# Side-chain edits in a minibinder against a Vibrio beta-lactamase hydrolase-like protein

The binder covers a patch of helices and neighbouring loops on a beta-lactamase hydrolase-like protein from Vibrio. Leucine, isoleucine and proline side chains lie there among glutamates and glutamines, giving a surface that is partly nonpolar and partly acidic or polar.

Target sequence: MTIRIVPLTEALSVAGQIEPSDLTSIADSGFKTLICNRPDGEGEEQPLNKELAILAKQLGMTFIEQPVTSGAITKADIAQFADILHTAQTPILAFCRTGTRCSTLWVEASNDLGSRAARRDTATSLGFSIPS

Starting minibinder, 63 residues: GSSSSRLRRRGNYYYYDYYYRDKKGKSKYIKEKIKKKNYYKLQTLIILLQRGNFEAYKELLKQ

Predicted complex (target, then binder):
Amino acid sequence: MTIRIVPLTEALSVAGQIEPSDLTSIADSGFKTLICNRPDGEGEEQPLNKELAILAKQLGMTFIEQPVTSGAITKADIAQFADILHTAQTPILAFCRTGTRCSTLWVEASNDLGSRAARRDTATSLGFSIPS
Amino acid sequence: GSSSSRLRRRGNYYYYDYYYRDKKGKSKYIKEKIKKKNYYKLQTLIILLQRGNFEAYKELLKQ
């Protein structure tokens, strides 16, 4: 399996769209929680989140749906993502279409300007285009 | 033996055959015909069968 998983921290990694066939290797890598930030129906050939959730549960992982729309991430979305990162079992893999929404949520979830700037630099160096 | 499977694509369909032994050692098989547009559902079904979760497999088929 060649899905690209990008670590942001020791506890959080991000990826683009995953498929049912990726979930076994994701579980074998030790992830305990999957976060989906992509709404169903964005792409014509996109797995249903309920199908991924079934497999995640079968493989012993918690599956959390927090869909957000690109370009429309709200303060409430950021607060919810921060809460999930605080309470969920680690390591966490968050995914959307490309990983960018997940990375944006992570950057914005910081509590101060210095931390946010450092997170933005990290995400940018890893190839994610984080809105300013 | 333990289990074996075969997946074939013909036209707009996938045909999946899954052979296994149940807990009593009895040979069983499952045959599915799935539309090509439902490929990710098929991936999910295959994994559930390979892991022996027949309850989840049956529930997904009903959807």

None of these binders has been made or assayed, so every structure and every effect on binding is a prediction.

In the starting design, the binder's first helix supplies most of the interface. Its Y40 lies against the target's loops, Q43, T44, I47 and L48 run across the region of target P20 and L55, and R51 and the loop residue N53 reach target Q58. Each mutant is made from, and compared with, the baseline, meaning the best design up to that point.

## K58E

With K58E, predicted affinity is essentially unchanged, and the baseline stays. This position in the binder's second helix has no stable contact with the target as either lysine or glutamate, which probably explains why reversing its charge matters so little.

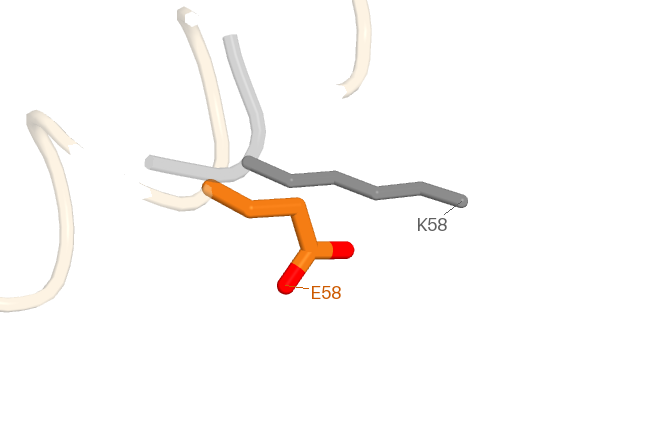
Binder edit K58E, with the old side chain gray and the new one orange; target residues, blue in these close-ups, are too distant to appear here. Only one of the repeated predictions is pictured each time, with dashes for its possible hydrogen bonds; the description keeps to bonds found in a majority of the models.

## L48F and R51Q

The pair L48F and R51Q is predicted to be very harmful and is not kept. In the baseline, binder L48 rests on target I54, L55 and Q58, while binder R51 touches Q58 and L59 and hydrogen-bonds to the Q58 backbone. The mutant cannot be placed reliably on the target. A bulky ring at 48 may fit poorly, but the effects of the two edits cannot be separated.

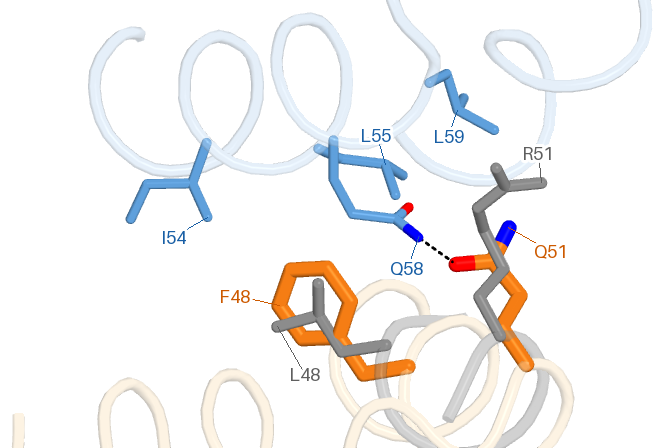
Binder edits L48F and R51Q beside target I54, L55, Q58 and L59.

## Y40V

Y40V makes predicted affinity fall sharply. The binder's tyrosine hydrogen-bonds to target E19 and lies against E19, P20, E45, Q46 and P47, whereas the valine mutant has no dependable bound model. Valine is short and lacks a hydroxyl, so it probably can neither span these residues nor replace the hydrogen bond.

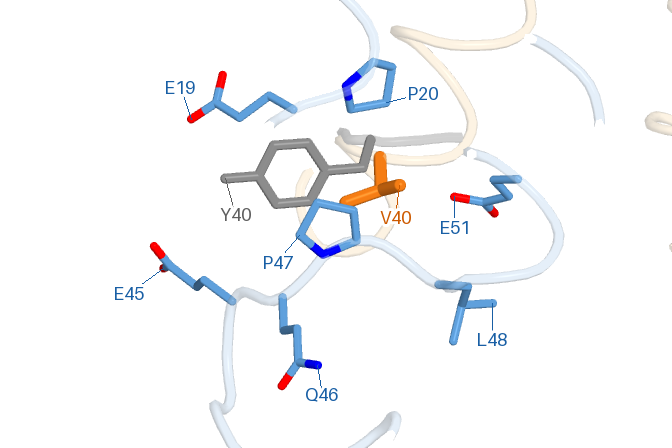
Y40V laid onto the baseline pose, with target residues including E19, P20, E45, Q46 and P47.

## Y40R

Y40R is predicted to be harmful, and tyrosine stays. Arginine is long and positively charged, which might seem to suit target E19 and E45, yet no well-defined complex emerges. Complementary charge appears to be an inadequate substitute for a flat ring lying against target P20 and P47.

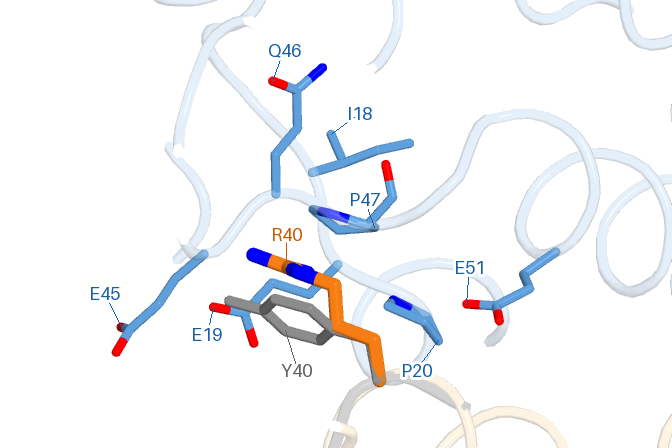
Y40R laid onto the baseline pose, near target E19, P20, E45, Q46 and P47.

## Y40M and K41D

When Y40M is combined with K41D, predicted affinity falls steeply, and the binder's placement becomes uncertain. Methionine is nonpolar but lacks the tyrosine's ring and the hydroxyl that can bond to target E19. Binder K41 only grazes target E51, although an aspartate there could repel it. Either edit may be responsible, and neither is retained.

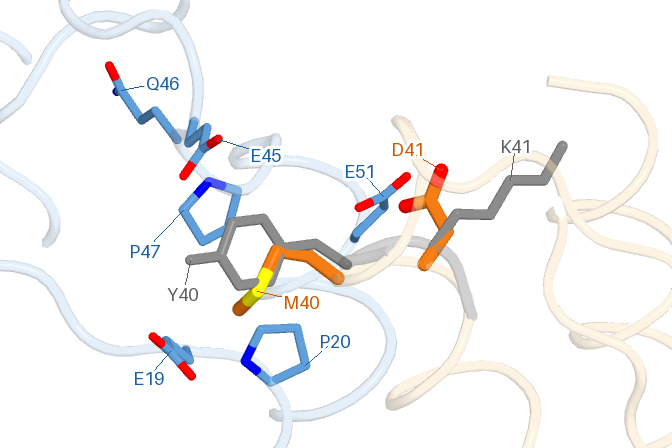
Y40M and K41D laid onto the baseline pose, with target E19, P20, E45, Q46, P47 and E51.

## R51L

R51L is predicted to be helpful and enters the baseline. Near the end of the binder's first helix, leucine gives up the arginine's packing and backbone hydrogen bond with target Q58 but keeps contact with target L59. Elsewhere, binder Q43 gains packing and a hydrogen bond with target S21. A nonpolar neighbour may suit L59 better than a flexible, charged one, though the change at Q43 could also contribute.

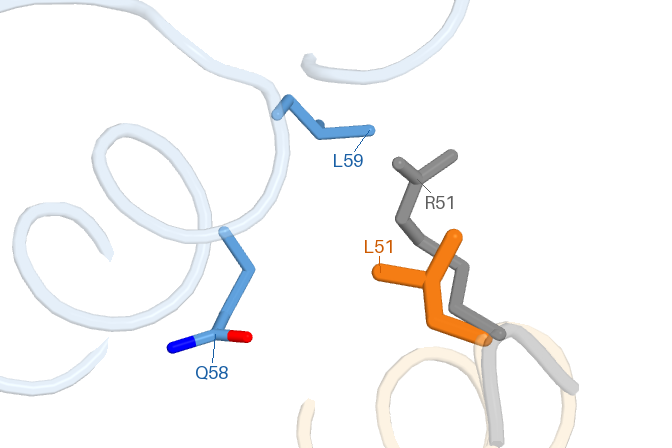
Binder edit R51L beside target Q58 and L59.

## Y29Q and T44I

With Y29Q and T44I together, predicted affinity rises, and both are carried forward. Binder position 29, in the third strand, has no lasting target contact before or after. At binder position 44, threonine touches target E51 and L55, and isoleucine also reaches P20. Binder K41 now packs against target E51, and binder L48 and A56 against Q58, while binder Q43 loses its hydrogen bonds to E19 and S21. Better nonpolar filling between P20 and L55 is a plausible cause, but this mutant does not isolate it.

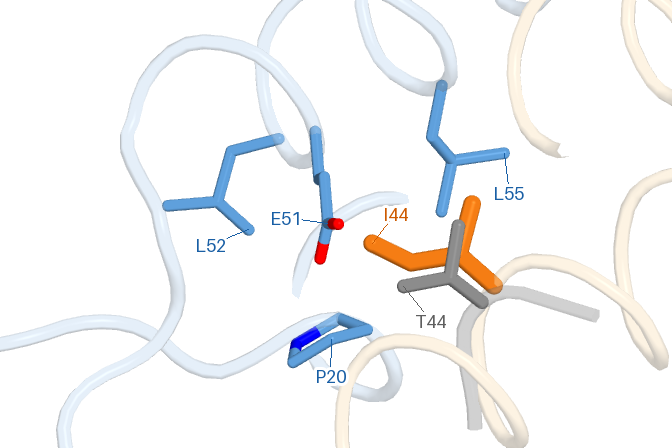
Binder edit T44I among target P20, E51, L52 and L55.

## I44S

I44S brings a large fall in predicted affinity. Where isoleucine sits against target P20, E51 and L55, serine only brushes P20 and L55. Binder E59 and L60 also lose their packing against target I54, and binder N53 against Q58, although binder Q43 and L51 gain contacts with S21 and L59, respectively. A small polar side chain probably leaves this site underfilled.

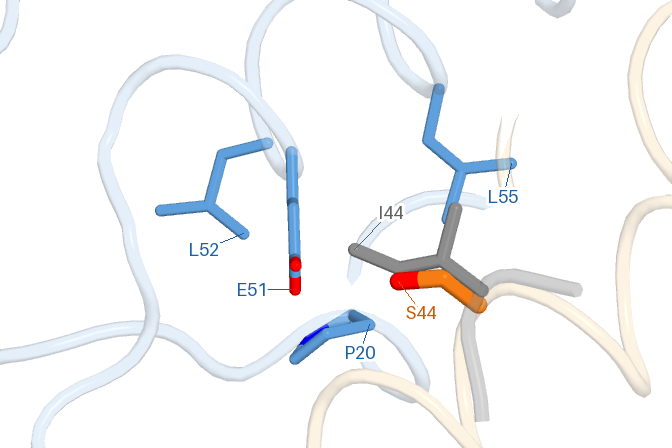
Binder edit I44S with target P20, E51, L52 and L55.

## K41L

K41L is predicted to be strongly harmful, so lysine remains. In the baseline, this first-helix residue lies against target E51; with leucine, the model settles on no clear binding mode. A long, positively charged side chain plausibly suits the acidic surroundings better than a branched hydrocarbon, even though the baseline contact is not a salt bridge.

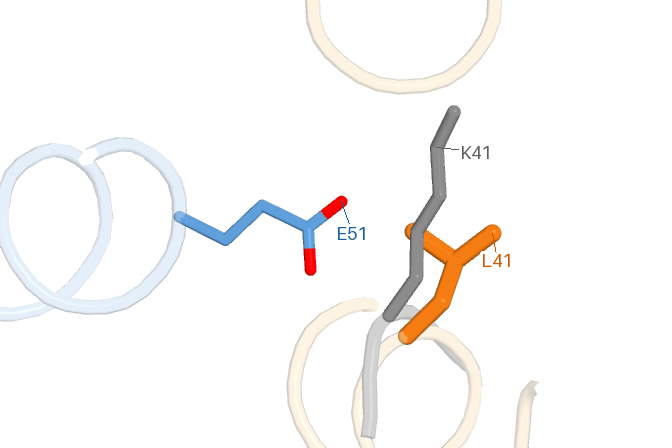
Binder edit K41L next to target E51.

## Y40L

For Y40L, predicted affinity falls far below the baseline. No trustworthy arrangement replaces the one in which tyrosine bonds to target E19 and covers P20 and the loop from E45 to P47. Together with the valine and arginine mutants, this suggests that neither nonpolar bulk nor length is enough, although it does not separate the role of the ring from that of the hydroxyl.

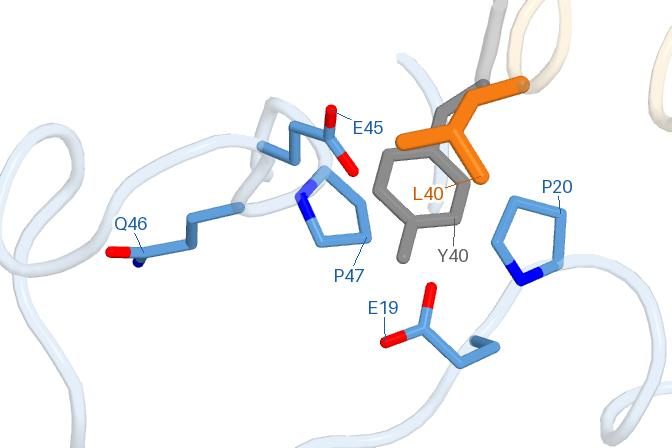
Binder edit Y40L against target E19, P20, E45, Q46 and P47.

## I44W

I44W is predicted to be severely harmful and is set aside. Isoleucine fits among target P20, E51 and L55, whereas the tryptophan mutant has no reliable position on the target. The indole may be too large for this space, preventing the binder's helix from seating.

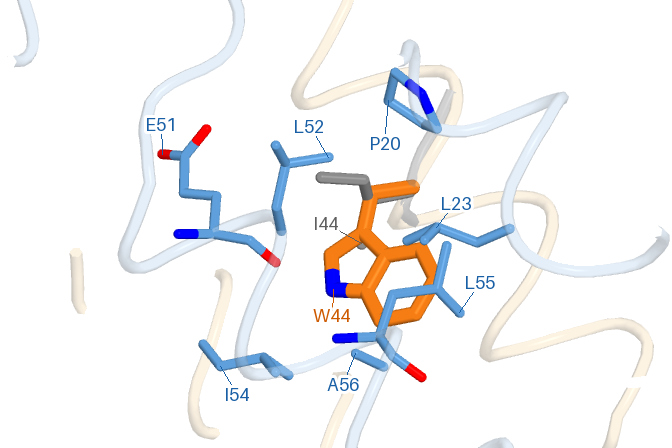
I44W laid onto the baseline pose, with target residues including P20, E51, L52 and L55.

## I44N

After I44N, predicted affinity falls greatly, and the bound arrangement is unresolved. Asparagine is much nearer to isoleucine in size than tryptophan is, but it would put a polar amide against target P20 and L55. Burying that group without good hydrogen-bond partners is probably costly. Isoleucine stays.

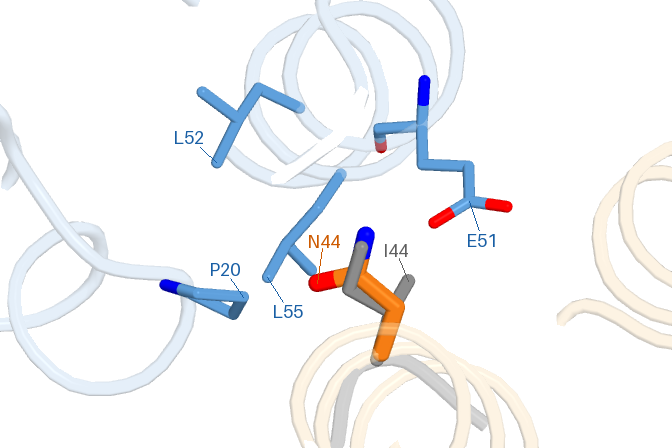
Binder edit I44N near target P20, E51, L52 and L55.

## N53S

With N53S, predicted affinity rises sharply, and the mutant becomes the baseline. The position lies in the loop between the binder's helices, where both asparagine and serine touch target Q58 and hydrogen-bond to it. The contacts therefore do not explain the gain. Serine might suit the loop's geometry better, but that is conjecture.

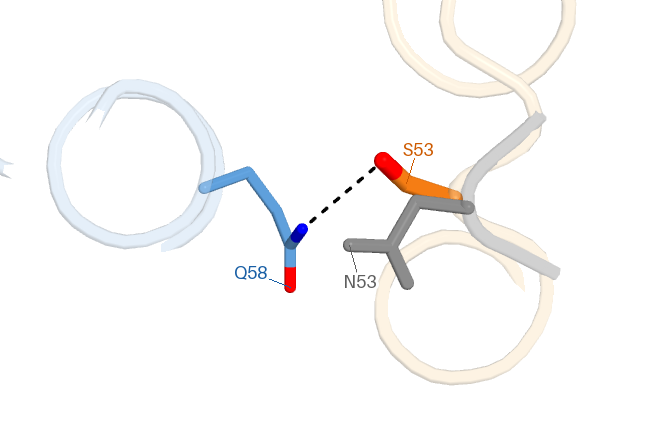
Binder edit N53S beside target Q58.

## L48F and L60I

Together, L48F and L60I are predicted to be highly harmful, and both leucines are retained. Binder L48 meets target L55 and Q58 in the baseline, and binder L60, in the second helix, meets target E51 and I54. The mutant yields no convincing complex. Both mutants containing L48F fare badly, which casts suspicion on the phenylalanine, but each carries another edit that could be the cause.

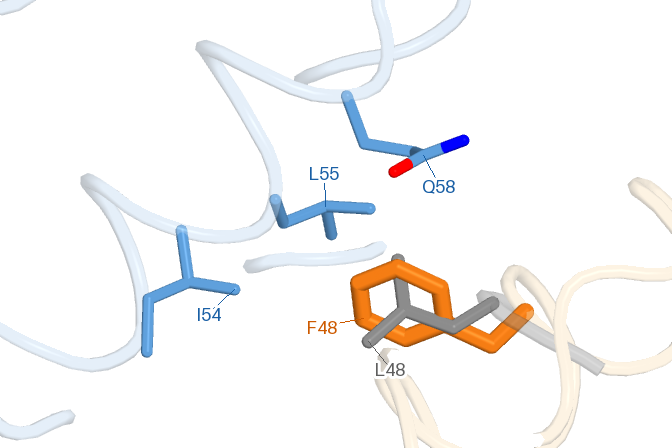
Binder edit L48F with target I54, L55 and Q58.

## L42F and I44T

Combining L42F with I44T makes predicted affinity fall steeply, and neither edit is adopted. Binder position 42 makes no persistent target contact in either form. Threonine at 44 keeps target E51 and L55 but loses P20. Contact with target I54 shifts from binder E59 and Q63 to binder L48, and Q63 gains a hydrogen bond to target K50. Losing P20 mirrors the earlier gain with T44I, although an effect of F42 on the binder's own fold cannot be excluded.

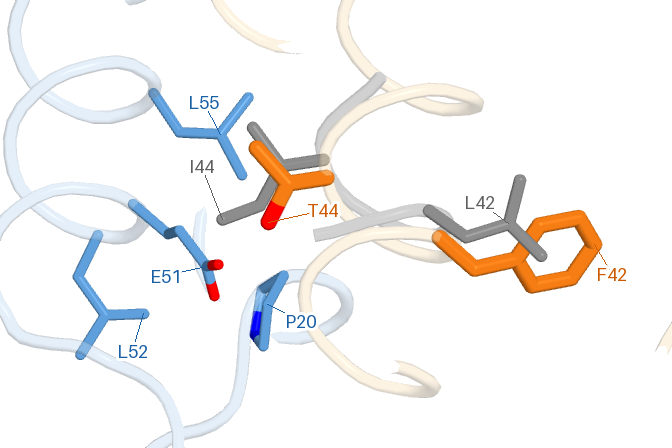
Binder edits I44T and L42F, with target P20, E51, L52 and L55.

## I44F

I44F is predicted to be very harmful, leaving the baseline as it is. Phenylalanine keeps the isoleucine's contacts with target P20, E51 and L55 and adds P47 and L52, so lost contacts cannot account for the result. The rigid ring may crowd the site, touching more of the target while fitting it less well.

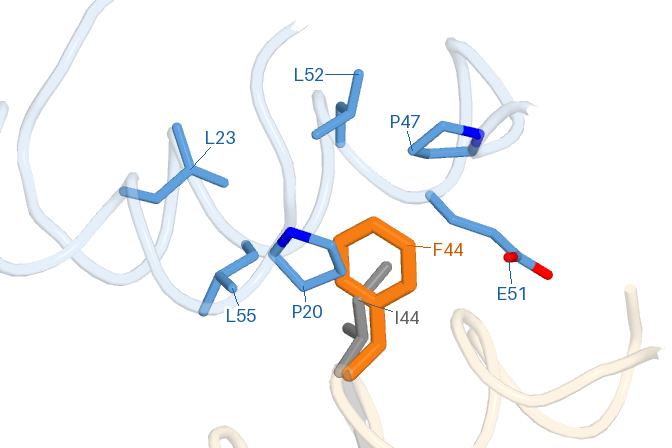
Binder edit I44F among target P20, L23, P47, E51, L52 and L55.

## A56M and L60K

With A56M and L60K, both in the binder's second helix, predicted affinity falls a long way, and the pair is dropped. Alanine packs against target Q58, but methionine only skims it; lysine keeps the leucine's contact with target I54 but not with E51. Binder K41 gains a salt bridge to target E51 and binder Y57 reaches I54, while binder Y40 loses E19, including the hydrogen bond, and E45. The longer side chains may shift the binder and loosen Y40, though neither edit can be singled out.

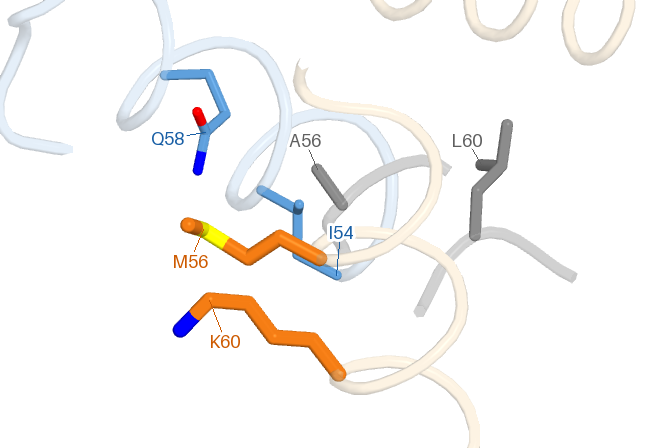
L60K and A56M near target I54 and Q58, with the baseline binder laid onto the mutant's pose.

## The design carrying Y29Q, T44I, R51L and N53S

The best design overall combines these four edits. Its predicted affinity is far above that of the starting design, and its interface is modelled with confidence.

Final sequence: GSSSSRLRRRGNYYYYDYYYRDKKGKSKQIKEKIKKKNYYKLQILIILLQLGSFEAYKELLKQ

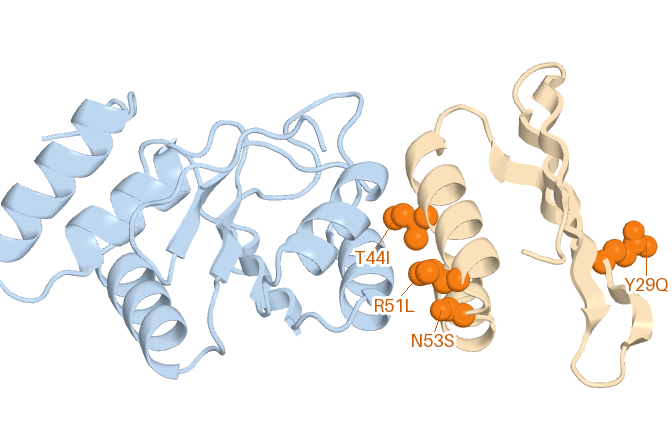
The whole final complex, with the target pale blue, the binder pale orange and the side chains that differ from the start as orange spheres.

## What the predictions favor

The predictions favor a binder helix anchored by Y40 and I44. Tyrosine at 40 covers target P20 and the E45 to P47 loop while hydrogen-bonding to E19, and valine, leucine and arginine all lower predicted affinity. Position 44 appears to need a medium-sized, branched, nonpolar side chain between target P20 and L55. Polar serine and asparagine are disfavored there, as are bulky phenylalanine and tryptophan. Beside target E51, binder position 41 does much better as lysine than as leucine.

Toward target Q58 and L59, the models prefer serine to asparagine at binder position 53 and leucine to arginine at 51, although L51 is not among the final design's steady contacts. Binder Q43, I47 and L48 extend the packing across target P20, L55 and Q58, while binder A56, E59, L60 and Q63 line the target helix bearing E51, I54 and Q58. Keeping L48, A56 and L60 is the cautious choice, since their replacements appear only in paired edits, all predicted to be very harmful. Overall, the predictions favor side chains matched to the local size and polarity of the surface, and caution against adding bulk or charge merely to gain contacts.